The target is an Smr domain-containing protein from the Terrabacteria group.

Target sequence: MSPEINVIGQNVDEAIYIIDKYLDDCTISNISPIRIVHGKGTGKLREGIHAFLKKHPHVKSFRLGTFGEGEMGVTVVELT

Starting binder: QNLEEEEEFFREYLEEQFELLRKKYSHEEAIRIFKQHVSSFLKEFDEDDEEIKEMFERAFEKLIKELQ

Predicted starting complex, target first:
Amino acid sequence: MSPEINVIGQNVDEAIYIIDKYLDDCTISNISPIRIVHGKGTGKLREGIHAFLKKHPHVKSFRLGTFGEGEMGVTVVELT
Amino acid sequence: QNLEEEEEFFREYLEEQFELLRKKYSHEEAIRIFKQHVSSFLKEFDEDDEEIKEMFERAFEKLIKELQ
Repeated sequence: MSPEINVIGQNVDEAIYIIDKYLDDCTISNISPIRIVHGKGTGKLREGIHAFLKKHPHVKSFRLGTFGEGEMGVTVVELT
Repeated sequence: QNLEEEEEFFREYLEEQFELLRKKYSHEEAIRIFKQHVSSFLKEFDEDDEEIKEMFERAFEKLIKELQ
């Protein structure tokens, strides 16, 4: 199972649906950390994803990528 | 999302990245490396992202002026 999921080009609701299932699967498989690739854009997708992650029961913490890691186009998530 | 909020987000992101560099490098070296990374990152913006790129550039310019 890949530790990366790409949701570029999707709207927030579509992305959250896909991410929610992916996080459940990764938790079952003990895969952490994982990378969510959402892109730079206007930040709508990023903000929507971050709001979702803040209240997700399997998310321990998350941060944006650093230089060379995908920068602000990527969110790195640590699962419980 | 208004433009001023997004520029402030970029500023906060850049401050965080600089602080990570300062954990490994002196102030002068961190500045040099920071500029290299930002320069490379700016090349990754598409033509359709020009407004976002300009906001990022402004945030960087303000921050680097304060650091130097």

All structures and effects on binding described here are computed predictions, not measurements.

Taken alone, the D49E swap is predicted to bind the target more tightly than the starting design. In the binder's loop, D49 only grazes the target's K40, whereas E49 forms a salt bridge with it, probably because the extra methylene brings the charge within reach. This variant becomes the current lead.

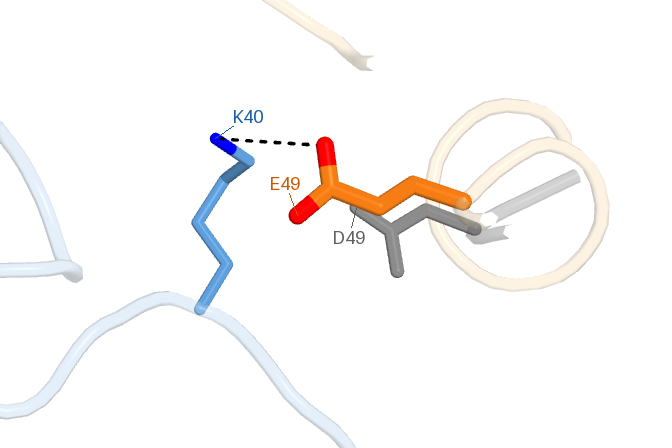
D49E beside target K40, with the old side chain in gray, the new one in orange and the target in blue. In every panel, a dashed line is a polar contact in that particular model; the text goes by what most predictions agree on, which may be fewer bonds.

Carrying F34Y and F56L, the binder forms a weaker predicted interaction than the current lead. Position 34 in helix 2 still meets target F67, and position 56 in helix 3 still meets target M72. The contacts do not explain the decline, and neither swap is kept.

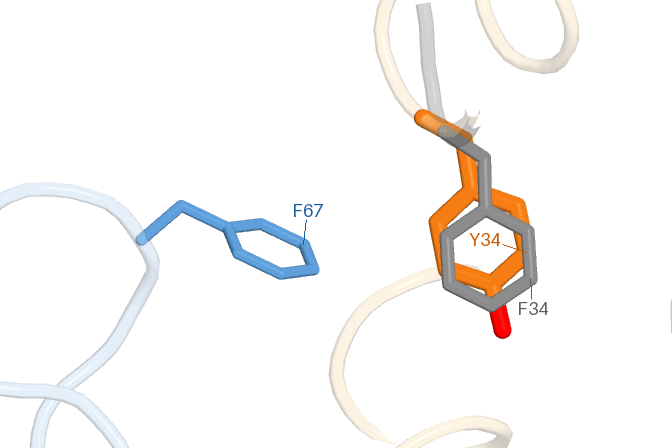
F34Y beside target F67.

Introducing Q1H and Q17S is predicted to lower binding. Binder position 1 makes no lasting contact either way. In helix 1, serine retains the hydrogen bond to target T66 and the contact with F67 but no longer nestles against T66. Although other packing appears, binder E6 loses its salt bridge to target R46, which may contribute. Both swaps are dropped.

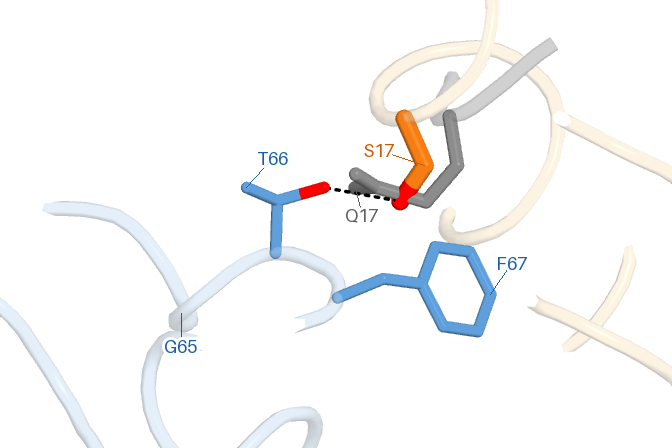
Q17S with target G65, T66 and F67.

With Y13W, binding is expected to increase over the current lead. In helix 1, tyrosine lies against target L64, E71 and M72 and hydrogen-bonds to the G65 backbone. Tryptophan preserves all of this and also reaches T66 and F67. Its broader ring seems to outweigh the loss of binder Q17's hydrogen bond to T66, and W13 is carried forward.

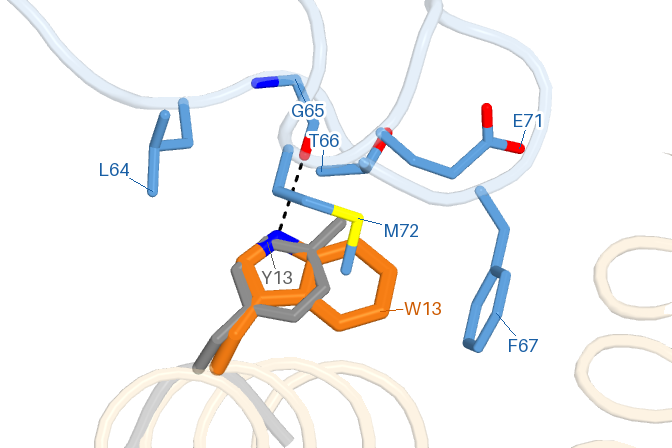
Y13W among target L64, G65, T66, F67, E71 and M72.

The variant with L20F and F45M is predicted to bind far less tightly than the current lead. Position 20 in helix 1 loses its faint contact with target T66. In the loop, methionine only brushes target K40, where phenylalanine rested against it, and binder I52 leaves target G41. Thinner packing around this target loop may matter, but the swaps cannot be separated, and both are discarded.

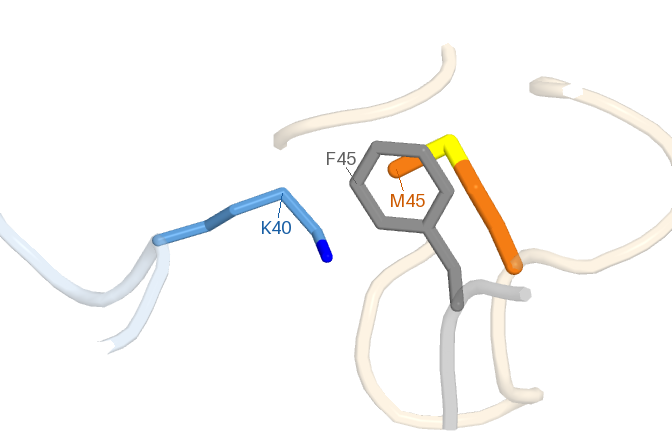
F45M beside target K40.

Carrying F9V, the binder makes a weaker modelled interaction than the current lead. The smaller helix 1 side chain still meets target R46 and M72 but falls short of L64. Binder W13 also loses target T66, and the E49 salt bridge to target K40 disappears, so the cost may lie in a wider shift of the interface. F9 stays.

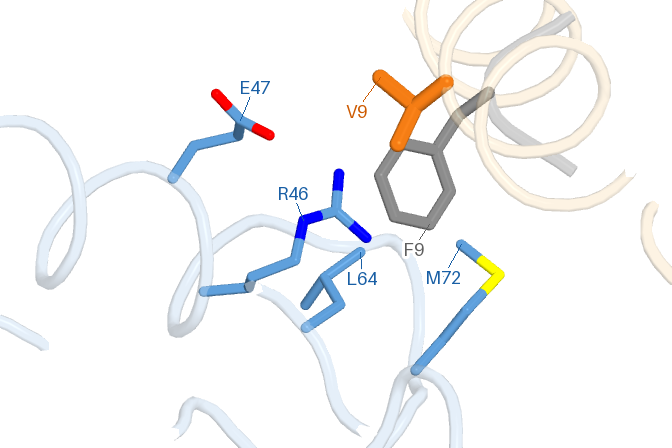
F9V with target R46, E47, L64 and M72.

Introducing F10S and E44K is predicted to raise binding. In helix 1, serine still touches target M72, as phenylalanine did. In helix 2, binder E44 sat near the like charge of target E71, and lysine turns that repulsion into a salt bridge. The charge reversal is the more plausible cause, though it is not tested alone. Both swaps join the current lead.

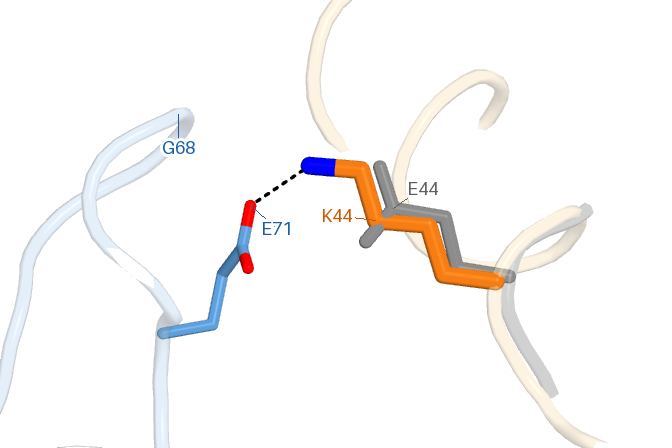
E44K with target G68 and E71.

Once E6D and E49L are made, binding is expected to fall sharply. In the current lead, binder E6 rests against target T42 and pairs with R46, while binder E49 pairs with target K40. Aspartate shortens one side chain and leucine removes the other's charge. The variant cannot be placed reliably on the target, so its contacts are unknown, and it is set aside.

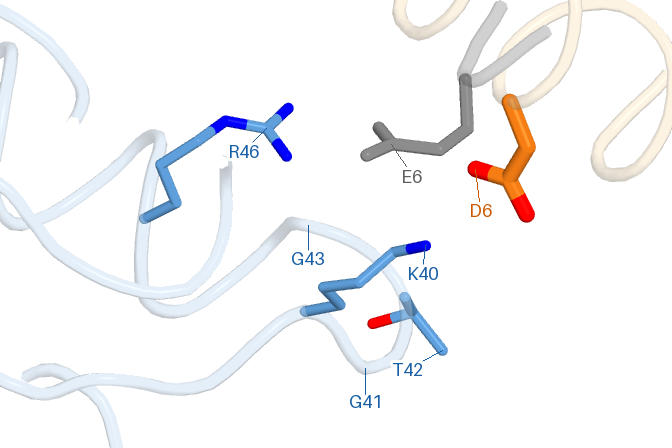
E6D with target K40, G41, T42, G43 and R46.

The variant with F34H and I52L may well bind less tightly than the current lead, by prediction. Histidine still lies against target F67, and leucine in helix 3 still meets target G41. A more polar ring or altered branching could fit less well, but the contacts show no cause. Neither swap is retained.

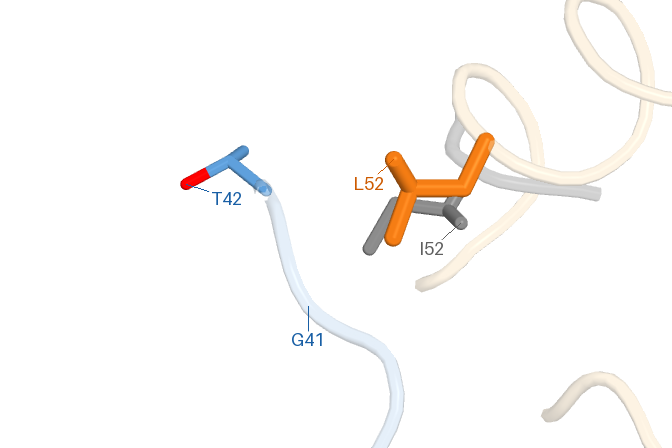
I52L with target G41 and T42.

Carrying F41K, the binder forms a far weaker predicted interaction. Its helix 2 phenylalanine lay against target K40, E71 and M72. Lysine keeps only the packing with E71 and brings a positive charge close to K40, while binder E6 loses its hold on target T42 and R46. Removing the ring and adding repulsion probably both hurt, and the swap is rejected.

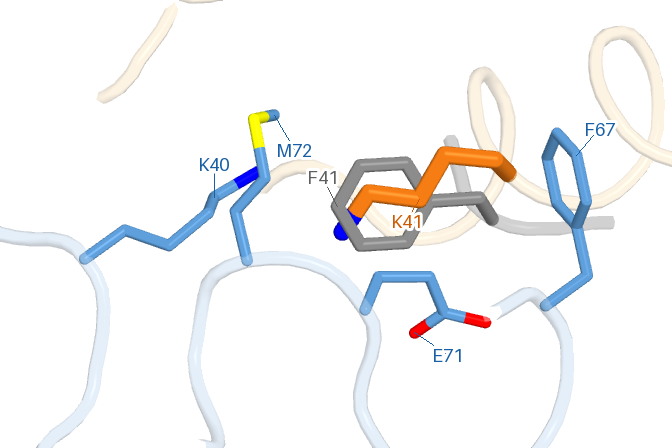
F41K with target K40, F67, E71 and M72.

Introducing F45L and I52F should leave predicted binding about level. Leucine maintains the packing against target K40, and phenylalanine at 52 trades target G41 for K40 and M72. Binder K44 loses its salt bridge to target E71, so gains and losses may cancel. The current lead is unchanged.

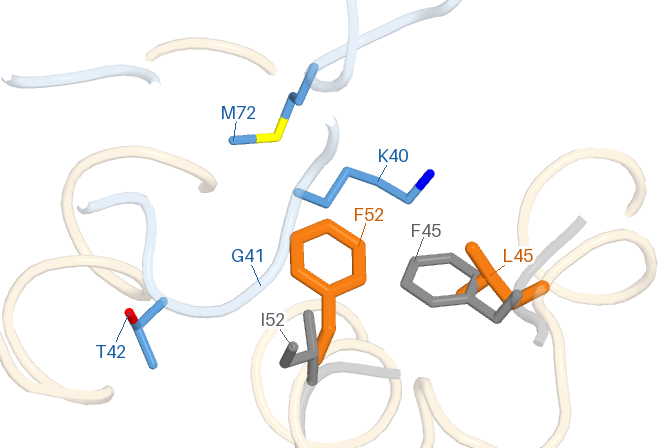
I52F and F45L with target K40, G41, T42 and M72.

With V38A, binding is expected to decrease. Valine in helix 2 sits against the ring of target F67, which alanine hardly reaches. This lone swap suggests that the exposed ring needs nonpolar bulk beside it, and V38 remains.

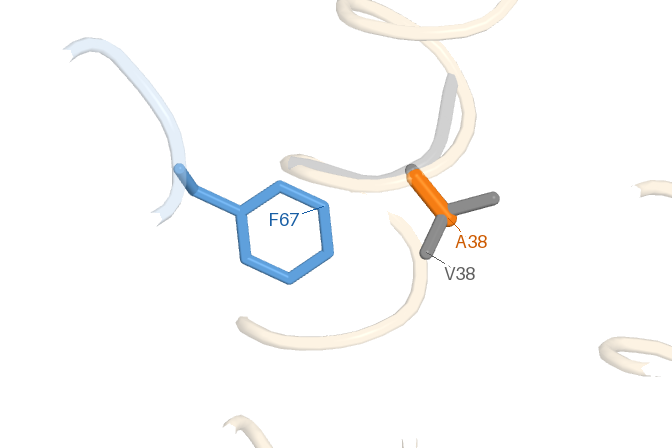
V38A beside target F67.

The variant with Q17F and L20F is predicted to bind much less tightly than the current lead. Here binder Q17 hydrogen-bonds to target T66 and lies against T66 and F67. Phenylalanine cannot make that bond and keeps only F67, while F20 again finds no lasting partner. Binder S10 and F34 also lose target M72 and F67, respectively, suggesting that the added bulk disturbs the fit. Both swaps are dropped.

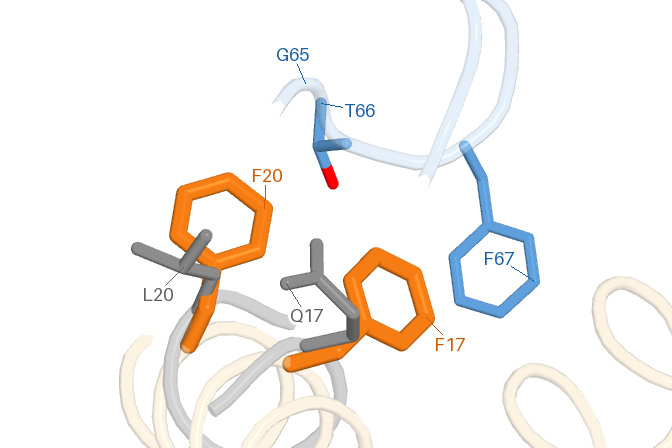
Q17F and L20F with target G65, T66 and F67.

Carrying E6N and H37V, the binder makes a far weaker modelled interaction. Neutral, shorter asparagine gives up the salt bridge to target R46 and only skims T42, and binder S10 loses target M72. Valine in helix 2 still meets target F67, as histidine did. Position 6 is therefore the likelier culprit, though not isolated, and neither swap is kept.

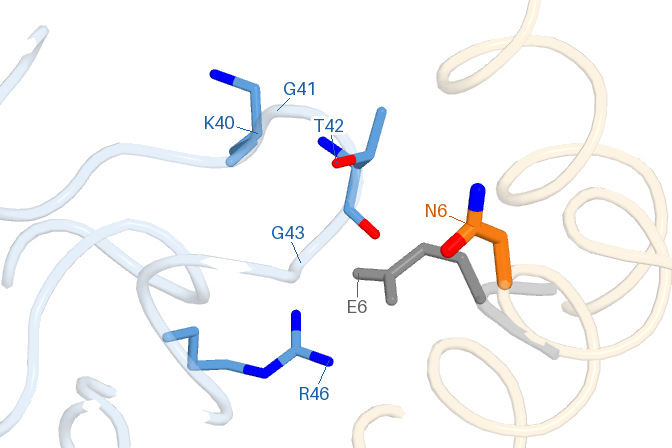
E6N with target K40, G41, T42, G43 and R46.

Introducing F41D and E49D is predicted to lower binding. D41 gains a salt bridge to target K40 but sits near the like charge of E71 and loses M72, while D49 surrenders the existing bridge to K40. Flanked by opposite target charges, position 41 seems ill suited to either sign. The current lead stands.

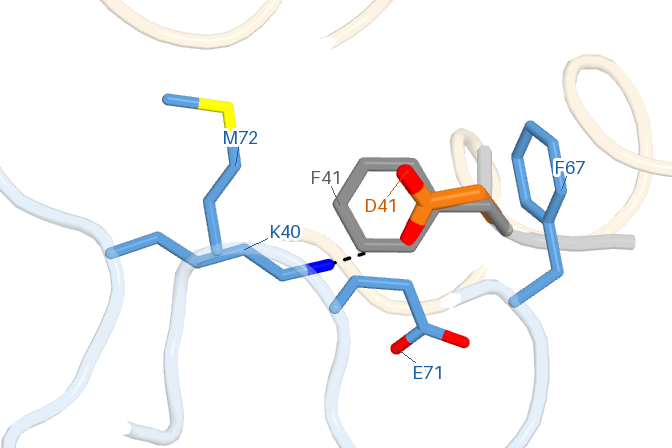
F41D with target K40, F67, E71 and M72.

Once H37G and F41Y are made, binding is expected to increase. Glycine nearly abandons target F67. Tyrosine keeps a ring against target K40 and E71 but loses M72, and binder I52 gains contact with K40. An uncharged ring with a polar tip may suit these charged neighbors, but the contacts do not clearly explain the gain or assign it to either swap. Both enter the current lead.

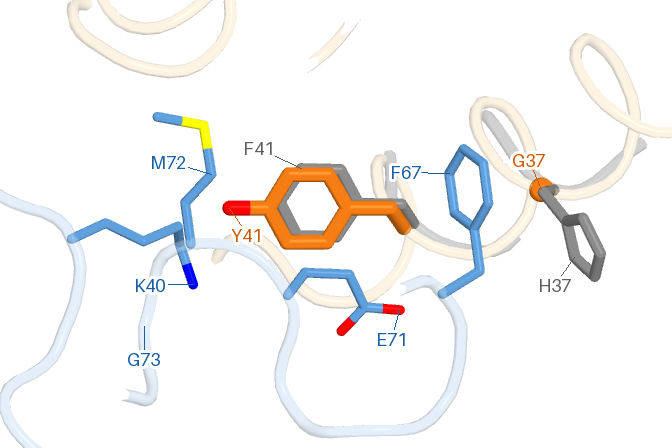
F41Y and H37G with target K40, F67, E71, M72 and G73.

The variant with F9Q and I52T is predicted to bind about as tightly as the current lead. Glutamine exchanges packing against target R46, L64 and M72 for hydrogen bonds to R46 and E47. Threonine replaces packing against target K40 and G41 with a hydrogen bond to the G41 backbone. These bonds may offset the lost packing, along with the loss of binder E6's salt bridge and S10's contact with target M72. The pair is not adopted.

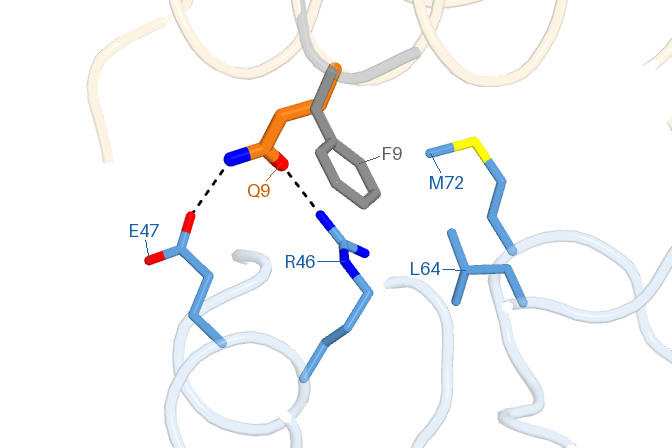
F9Q with target R46, E47, L64 and M72.

Carrying F9V, the binder now forms a predicted interaction that roughly matches that of the current lead. Valine loses target L64 and only brushes R46, E47 and M72, but this time no contacts are lost elsewhere. The cost of this swap apparently depends on the surrounding sequence. F9 is retained.

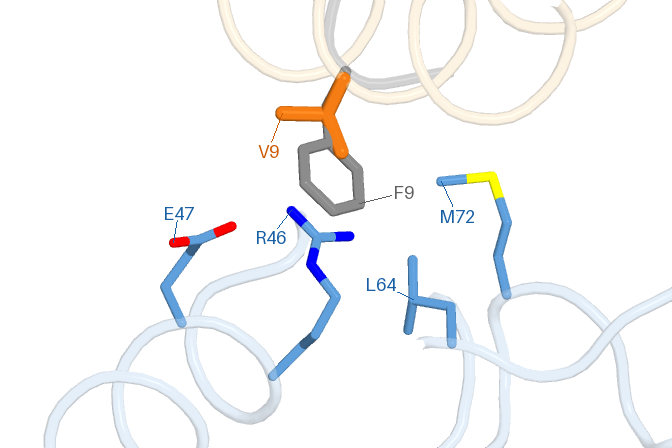
F9V with target R46, E47, L64 and M72.

The best design overall combines F10S, Y13W, H37G, F41Y, E44K and D49E. It is predicted to bind far better than the starting design, with a confidently modelled interface.

Final binder: QNLEEEEEFSREWLEEQFELLRKKYSHEEAIRIFKQGVSSYLKKFDEDEEEIKEMFERAFEKLIKELQ

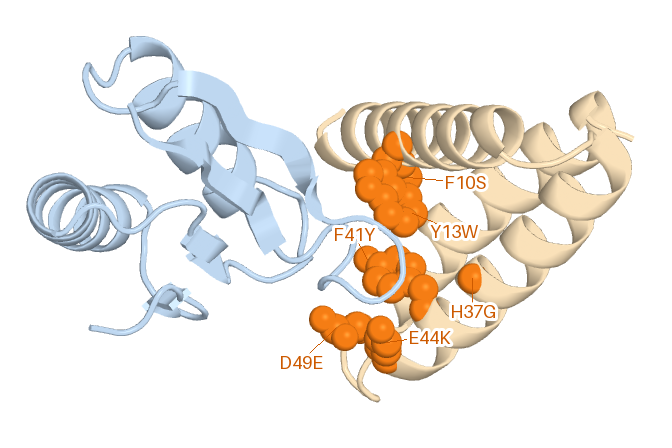
The final complex, with the target in pale blue, the binder in pale orange and side chains that differ from the start as orange spheres.

Against this target, the predictions favor a broad aromatic at binder position 13, where tryptophan spans target L64, T66, F67, E71 and M72 and bonds to the G65 backbone. Target F67 is best served by nonpolar bulk at binder position 38, alongside F34 and a glutamine at 17 that can also bond to target T66. Binder position 41 favors an uncharged ring against target K40 and E71, with binder F45 and I52 adding cover for K40 and F56 meeting target M72.

Around this packing, the predictions favor long, complementary charges: binder E6 for target R46, binder E49 for target K40 and, less certainly, binder K44 for target E71. Binder positions 9, 10 and 37 can accept smaller side chains in some sequences. They disfavor a charge at binder position 41, alanine at 38 and aspartate at 49. Shortening E6 or placing phenylalanine at 20 also looks costly, although those changes appear only in paired swaps.